# Shaping a nanobody against a YbjN domain-containing protein

Our target is a YbjN domain-containing protein from Bacteroidales.

Target sequence: MIFKGINQSTLRDLLDEAGIATKKDDDGDLMTVLSADDDFPYDMIAWFMVEDNWLTIITRSFDFKVKDPYTVANEYNRTHRAVSCIAEDDAVFFKLGFLLDEEVSTQYVIENCLRFGVGCSWHSFADIWKAQNS

Starting nanobody, numbered sequentially rather than by an antibody scheme: QVQLQESGGGLVQPGGSLRLSCAASGRISKFQKRSWFRQAPGKEREFVAVAGKTEETSFYADSVQGRFTVSRDDAKNTVYLQMNSLKPEDTAVYYCAIIRKDPGSLTIDYWGQGTQVTVSS

Predicted structure:
């Protein structure tokens, strides 16, 4: 299916179709938590926001401290195409942005924006953790 | 600019309950969310909860889901953490914190002083 333009209602429908269970926060933005597992021992929060047809995905693990976060972020950004790594204090978070103001397929947004954004962030946290603890 | 002060910590037996409070001095902006973290001895600080205006807009770490409940009194600029079915693993210093969430960032703006919770026989 093809659609044009994205808002909070459209985003929720797309996340439901993507199989990503979310809760709405006080601002109407959508949030999910991926629980710690054997690959990454901390929870990851993902927040999905829409404004002016921009889909923004920010992921953060508040529990995970990163050593030399500015060096880690710079090296990450040098070697990754779509996801930005941002250092702050003793941590990093990831950010993706998509302007969806023209015709786009539902399947593209589900797979390449939503599922990719969550999955790549998770694996990136896991990779940083493994490197820091090896 | 914003100062946070926790209270209500103490010693409790396993299975018991405690209610923590966090009073804020200063204005909490619309991009800021009230939250709870904790730090057990010798461990890193970990996320506990984000308080929404309702239970439906509140979020919890898996380790406390179903046992802890957050609530707010905006008139008193205070957030609460009701902790039930406490376990020894819940022993920690509990901190309230202000999270900033906007399209550019997801950060901690302010930390509280902390209140000790000890769950022991």
């Amino acid at each position: 299916m093809i659609f044009k333009g994205i808002n909070q209602s459209t985003l929720r429908d797309l996340l439901d179709e993507a199989g990503i269970a979310t809760k709405k926060d006080d601002d109407g933005d959508l949030m999910t938590v991926l629980s710690a597992d054997d690959d990454f021992p901390y929870d990851m929060i993902a927040w999905f926001m829409v404004e002016d047809n921009w889909l923004t995905i920010i992921t953060r693990s508040f529990d995970f401290k990163v050593k030399d976060p500015y060096t880690v972020a710079n090296e990450y950004n040098r070697t990754h195409r779509a996801v930005s790594c941002i250092a702050e204090d003793d941590a990093v978070f990831f950010k993706l942005g998509f302007l969806l103001d023209e015709e786009v397929s539902t399947q593209y947004v589900i797979e390449n924006c939503l599922r990719f954004g969550v999955g790549c962030s998770w694996h990136s946290f896991a990779d940083i953790w493994k490197a820091q603890n090896s | 600019q914003v100062q946070l002060q926790e209270s209500g910590g103490g010693l409790v037996q396993p299975g018991g309950s405690l209610r923590l409070s966090c009073a804020a001095s200063g204005r909490i902006s619309k991009f800021q969310k009230r939250s709870w973290f904790r730090q057990a001895p010798g461990k890193e600080r970990e996320f506990v909860a984000v308080a929404g205006k309702t239970e439906e807009t509140s979020f919890y770490a898996d380790s406390v889901q179903g046992r802890f409940t957050v609530s707010r009194d905006d008139a008193k600029n205070t957030v609460y953490l009701q902790m039930n079915s406490l376990k020894p693993e819940d022993t920690a210093v509990y901190y309230c914190a202000i999270i900033r969430k906007d399209p550019g960032s997801l950060t901690i703006d302010y930390w509280g002083q902390g209140t000790q919770v000890t769950v022991s026989s």

Every structure and outcome we discuss is a computational prediction, and none has been measured.

## S58E and D102Y

We begin with S58E in the nanobody's CDR2 and D102Y in CDR3. This mutant ranks much lower than the start. E58 keeps the backbone hydrogen bond to target K23, and Y102 only grazes target M49 and I58, as the aspartate did. Elsewhere, small gains offset the loss of binder T107's contact with target E88, so the contacts don't explain the drop.

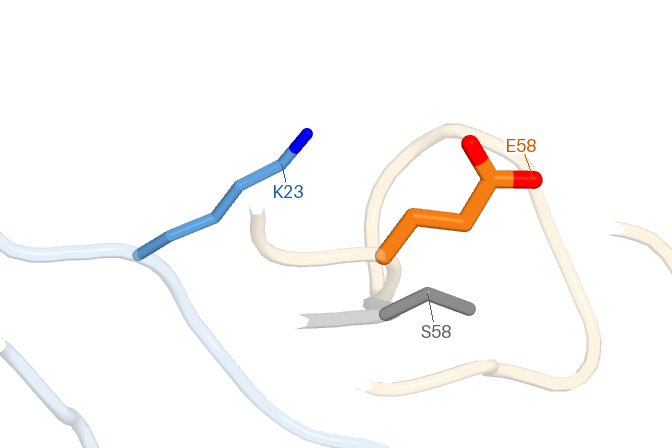
S58E beside target K23, with the old side chain in gray, the new one in orange and target residues in blue. Only one of the repeated predictions is pictured each time, with dashes for its possible hydrogen bonds; the text goes by what most predictions agree on, which may be fewer bonds.

## T57W and S58F

Now we put two aromatics into CDR2, T57W and S58F, and the design ranks far below the start. Binder T57 lay along target K24, D25 and D26, hydrogen-bonding to D26, whereas tryptophan reaches only K24. F58 loses the bond to target K23. Large rings probably fit poorly against this polar stretch.

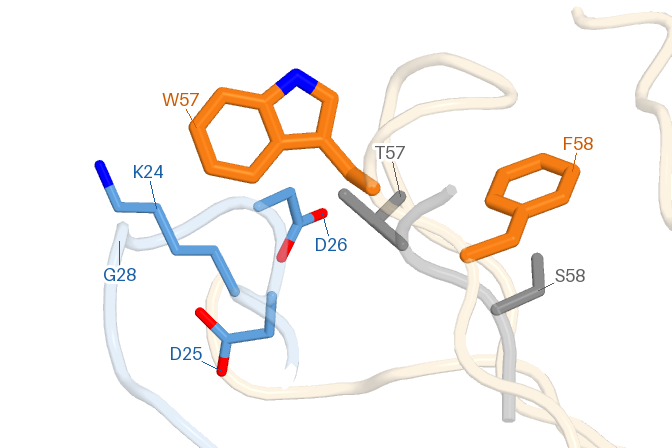
T57W and S58F with target K24, D25, D26 and G28.

## K30S, K53D and L106R

With K30S in CDR1, K53D in CDR2 and L106R in CDR3, we again rank much lower. Binder position 30 is peripheral either way. D53, though, sets a negative charge next to target D26, where lysine made a backbone hydrogen bond. L106 nestled against target W47, I58, R60 and F62, while arginine finds no lasting partner, and the pose shifts. Either charge change could be responsible.

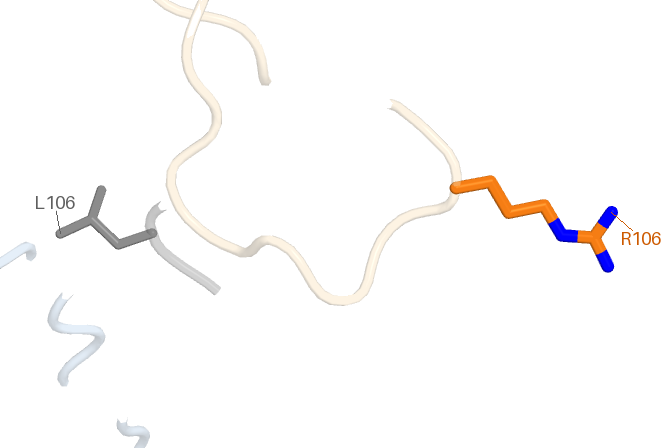
L106R, with the old binder overlaid on the new pose and no target residue near enough to draw.

## G52F, T57Y and F59M

Next come G52F, T57Y and F59M, all in CDR2. The result ranks far lower, and the prediction cannot place the binder reliably. In the start, binder G52 just brushes target D26, T57 bonds to it, and F59 covers target K23, D25 and M31. Added bulk at 52 and 57 may crowd the loop.

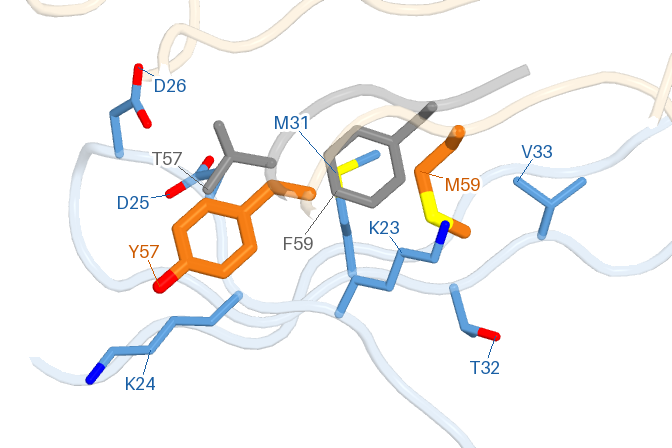
F59M and T57Y among target K23 to D26 and M31 to V33.

## F59S and G104S

This mutant pairs F59S in CDR2 with G104S in CDR3. It ranks higher and becomes the current lead. S59 still touches target K23 and M31 but leaves D25, while S104 only skims target F93.

The pose shifts, too. Binder I99 reaches target W47 as binder K33 and L106 leave it, and backbone hydrogen bonds link binder F47 to target D43 and binder R100 to target R60. Removing the ring may let the nanobody settle differently, but we can't separate the swaps.

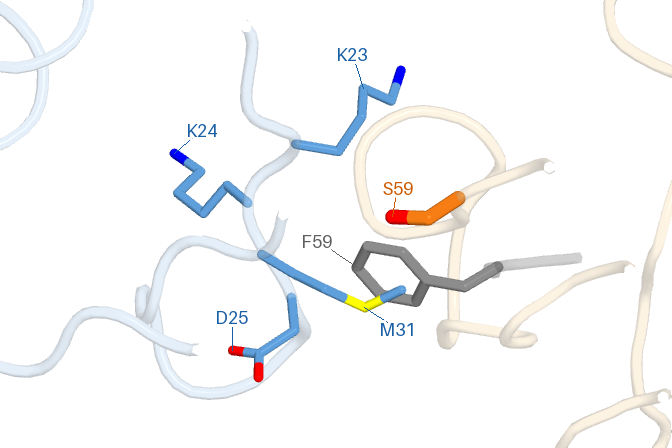
F59S with target K23, K24, D25 and M31.

## K53Q and S58A

Carrying both serines forward, we add K53Q and S58A. The mutant ranks much lower than the current lead and has no dependable pose. Binder K53 had rested on target D26 with a backbone hydrogen bond, while S58 was hardly engaged. Losing a positive charge near the aspartates might matter in this setting.

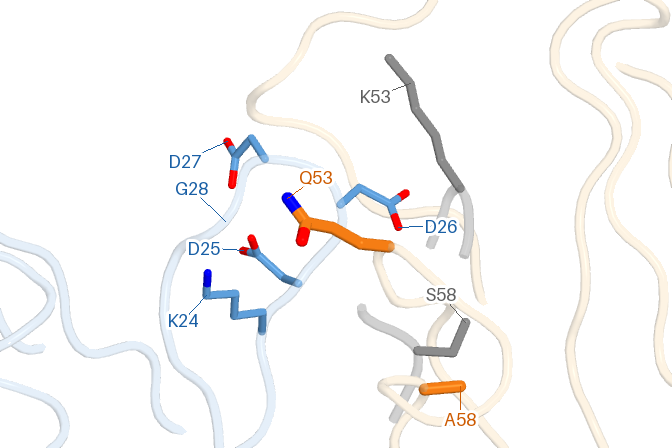
K53Q and S58A beside target K24 through G28.

## K53R and P103Y

What about K53R with P103Y? That ranks far lower as well, with no trustworthy placement. Arginine preserves the binder's charge near target D26 but changes its shape. In CDR3, P103 sat against target R60, E88 and F93, and replacing a rigid proline with tyrosine could disturb both the loop and its fit.

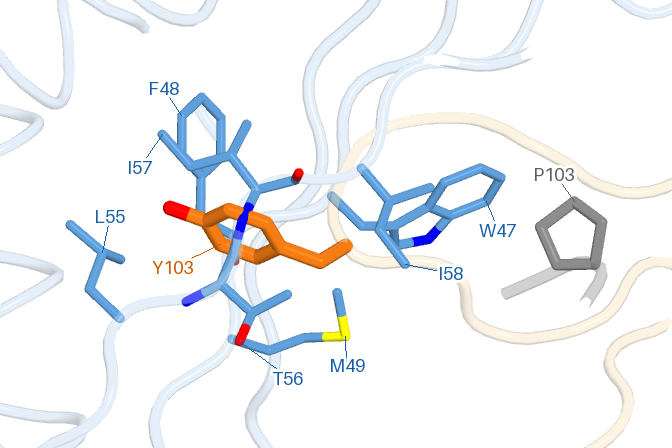
P103Y, overlaid on the earlier design's pose, with target residues including W47, M49, T56 and I58.

## E56D and T57S

E56D and T57S each trim a carbon from a CDR2 side chain. The design ranks much lower, and its docking is uncertain. Binder E56 was at the fringe of target K23 and K24, while T57 lay along K24 to D26. Threonine's methyl may help here, but such conservative swaps offer no clear explanation.

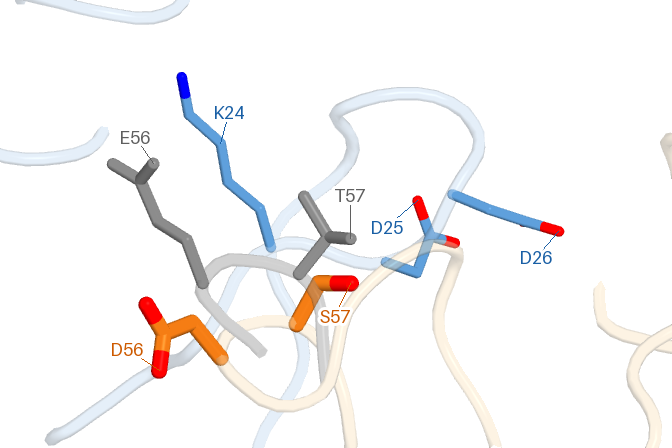
T57S and E56D near target K24, D25 and D26.

## T57G, S58A and L106V

We now shrink side chains with T57G, S58A and L106V, and land far below the current lead. G57 gives up the hydrogen bond to target D26 and only brushes that stretch. A58 drifts out of contact, and V106 is as unengaged as leucine is in the current lead. CDR2 seems to lose its hold with nothing to replace it.

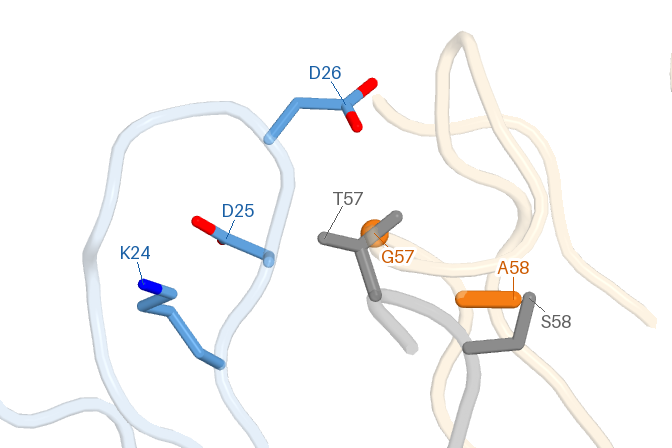
T57G and S58A with target K24, D25 and D26.

## K53Q, P103D and L106V

A much lower rank also follows K53Q, P103D and L106V, with no settled pose to inspect. Binder position 106 had little to lose, but K53 touched target D26 and P103 touched target R60, E88 and F93. An aspartate near E88 could be repelled, though we can't single it out.

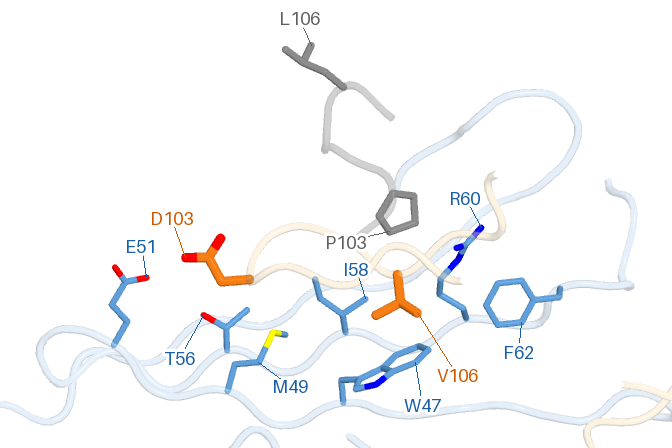
P103D and L106V, overlaid on the earlier design's pose, with target residues including W47, I58, R60 and F62.

## K53Q, T57G and L106V

Combining K53Q, T57G and L106V gives a mutant that ranks far lower and cannot be placed with confidence. Binder K53 and T57 both hydrogen-bonded to target D26. Changing them together plausibly loosens CDR2, and there is no sign that valine compensates.

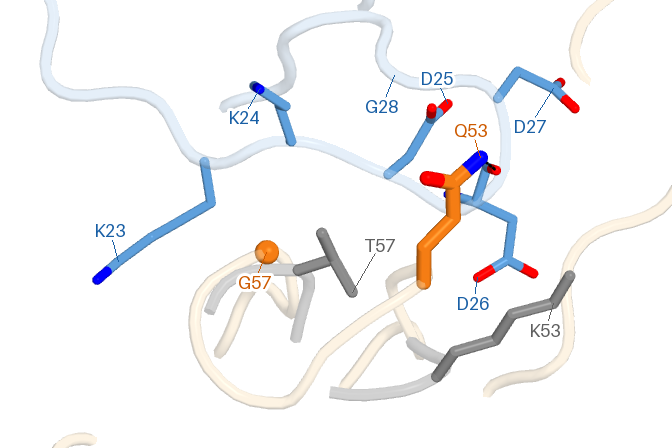
T57G and K53Q along target K23 through G28.

## T57S and S58V

With T57S and S58V, the design ranks much lower, again without a reliable pose. Serine keeps the hydroxyl of binder T57 but offers less surface to target K24 to D26. Valine adds a branched, nonpolar group at the edge of target K23 and K24. Which matters more is unclear.

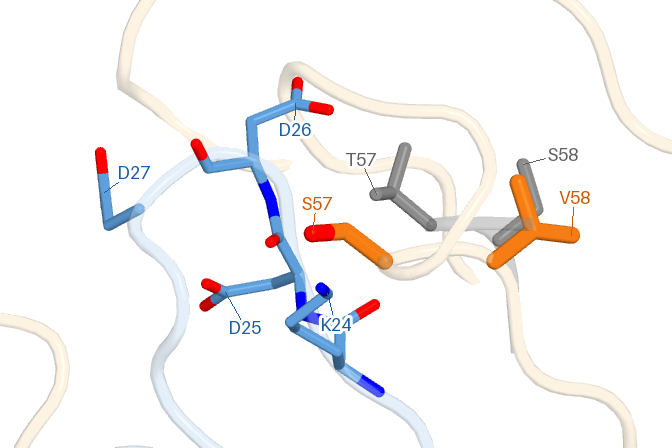
T57S and S58V, overlaid on the earlier design's pose, beside target K24 to D27.

## K33V, K53Q and T57G

Here K33V in CDR1 joins K53Q and T57G. This mutant ranks higher and takes over as the current lead. Binder K33 made salt bridges to target D25 and D27, and valine instead rests against D25 and D26. Q53 now bonds backbone to backbone with target K24 and D25, while G57 is barely involved.

Nearby, backbone hydrogen bonds join binder F31 to target D27 and binder R34 to target D26, although framework contacts with target Y42 and D63 fall away.

Remember that K53Q and T57G ranked far lower alongside L106V. The comparison suggests that they depend on a shorter residue at binder 33, which may let the backbones approach. We haven't seen K33V alone, however.

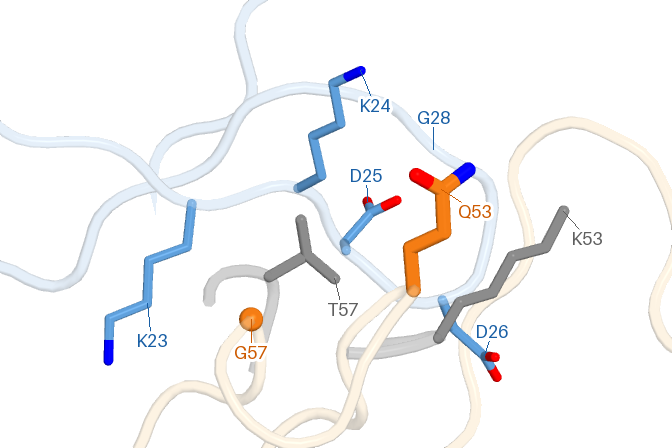
K53Q and T57G with target K23 to D26 and G28, the old binder overlaid on the new pose.

## V33I and R34Y

From this new lead we make V33I and R34Y in CDR1. The mutant ranks far lower, and its pose is unresolved. Binder R34 held target D26 through packing, a backbone hydrogen bond and a salt bridge, and tyrosine cannot supply the charge. Isoleucine may also crowd valine's spot against target D25 and D26.

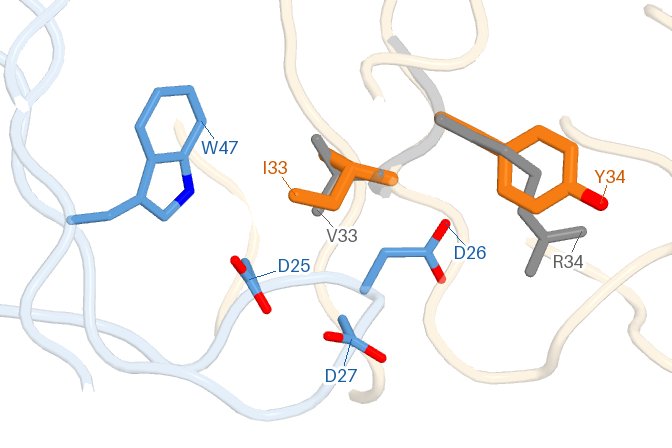
V33I and R34Y, overlaid on the earlier design's pose, with target D25, D26, D27 and W47.

## S59A and R100D

S59A and R100D give a design that ranks lower, though less steeply. Binder A59 sits against target M31, which serine only grazed. In CDR3, D100 keeps the backbone hydrogen bond to target R60 and relieves the like-charge pairing with it, but forfeits the salt bridge to target E88. That loss, or binder F47 leaving target V33, may outweigh the gains.

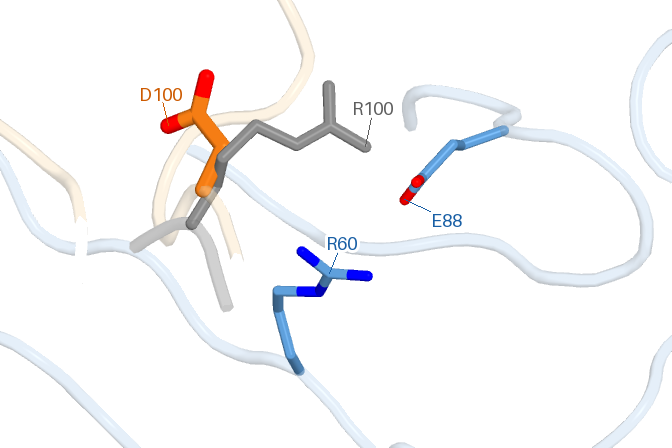
R100D with target R60 and E88.

## Q32R, G52F and G57S

Now take Q32R, G52F and G57S. We rank much lower and get no credible pose. The original binder residues only skirted target K23 to D27, so few direct contacts are at stake. Space may be the issue, since both mutants carrying F52 lose their pose, though it never appears alone.

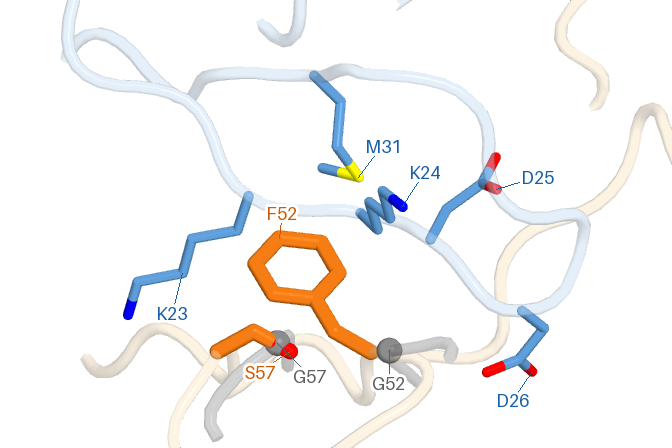
G52F and G57S beside target K23 to D26 and M31.

## F31G and L106V

We turn to F31G in CDR1 with L106V. The mutant ranks higher, so it becomes the current lead. G31 leaves target M49 but retains the backbone hydrogen bond to target D27. Where leucine had no stable contact, V106 tucks against target W47, R60 and F93, with backbone hydrogen bonds to R60 and E88. Binder P103 also gains a backbone bond to target K95, while binder R100 disengages from R60.

L106V appeared earlier in lower-ranking mutants, so its value probably depends on context. Removing the F31 ring may help CDR3 reseat.

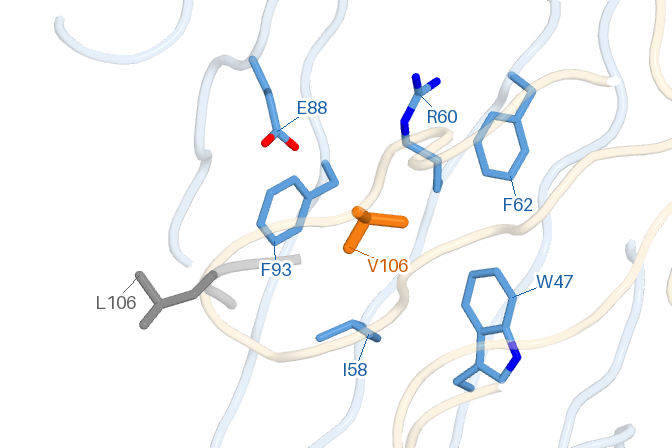
L106V with target W47, I58, R60, F62, E88 and F93, the old binder overlaid on the new pose.

## V33K, Q53K and E56D

V33K and Q53K restore the original lysines, here alongside E56D. This design ranks far below the current lead. Binder K33 regains salt bridges to target D25 and D27, but K53 trades the backbone pairing with target K24 and D25 for a bond to D26. Binder A51 and R34 lose their backbone bonds to D26, and D56 stays marginal. The salt bridges apparently don't repay the lost backbone fit.

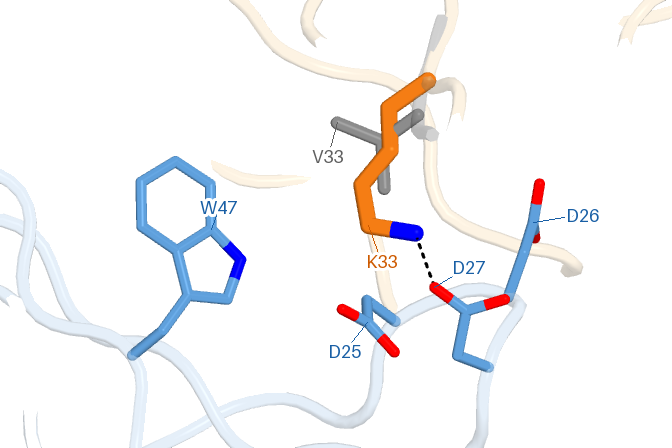
V33K with target D25, D26, D27 and W47.

## What this target wants

The best design overall carries F31G, K33V, K53Q, T57G, F59S, G104S and L106V. It ranks far higher than the start, with a confidently predicted interface.

Final sequence: QVQLQESGGGLVQPGGSLRLSCAASGRISKGQVRSWFRQAPGKEREFVAVAGQTEEGSSYADSVQGRFTVSRDDAKNTVYLQMNSLKPEDTAVYYCAIIRKDPSSVTIDYWGQGTQVTVSS

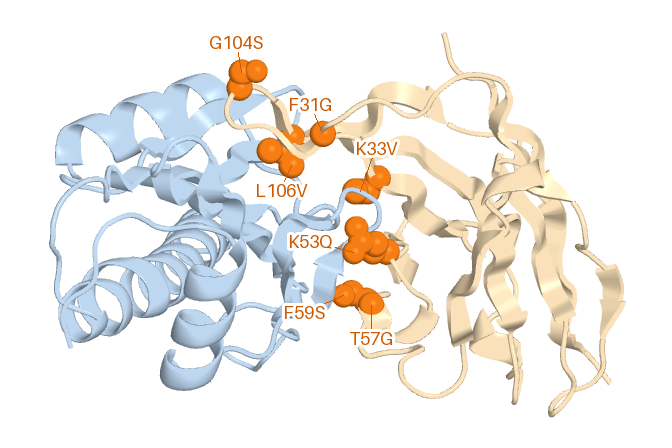
The final complex, with the target in pale blue, the binder in pale orange and side chains changed from the start as orange spheres.

Along target K23 to D27, the predictions favor a close backbone fit. Binder G31, A51, Q53 and S58 supply backbone hydrogen bonds, with compact valine at 33, glycines at 52 and 57, and a small serine at 59 against target M31. Positive charge still has a place: binder R34 and R72 pair with target D26, and binder K101 with target D25, D27 and D29.

On the neighboring strands, the predictions favor aliphatic side chains against the target's aromatics. Binder I99, V106 and I108 cover target W47, F62 and F93, while binder P103, S105 and T107 engage the area around target K95 and E88. Framework F37 and F47 add packing on target F62 and I45, although no swap probes them.

The predictions argue against rings at binder 52, 57 and 58, acids at 53 and 100, arginine at 106, and replacing R34 or P103. They also disfavor restoring the lysines at 33 and 53 once the backbones pair. Because every mutant combines swaps, treat these as preferences for residues that work together.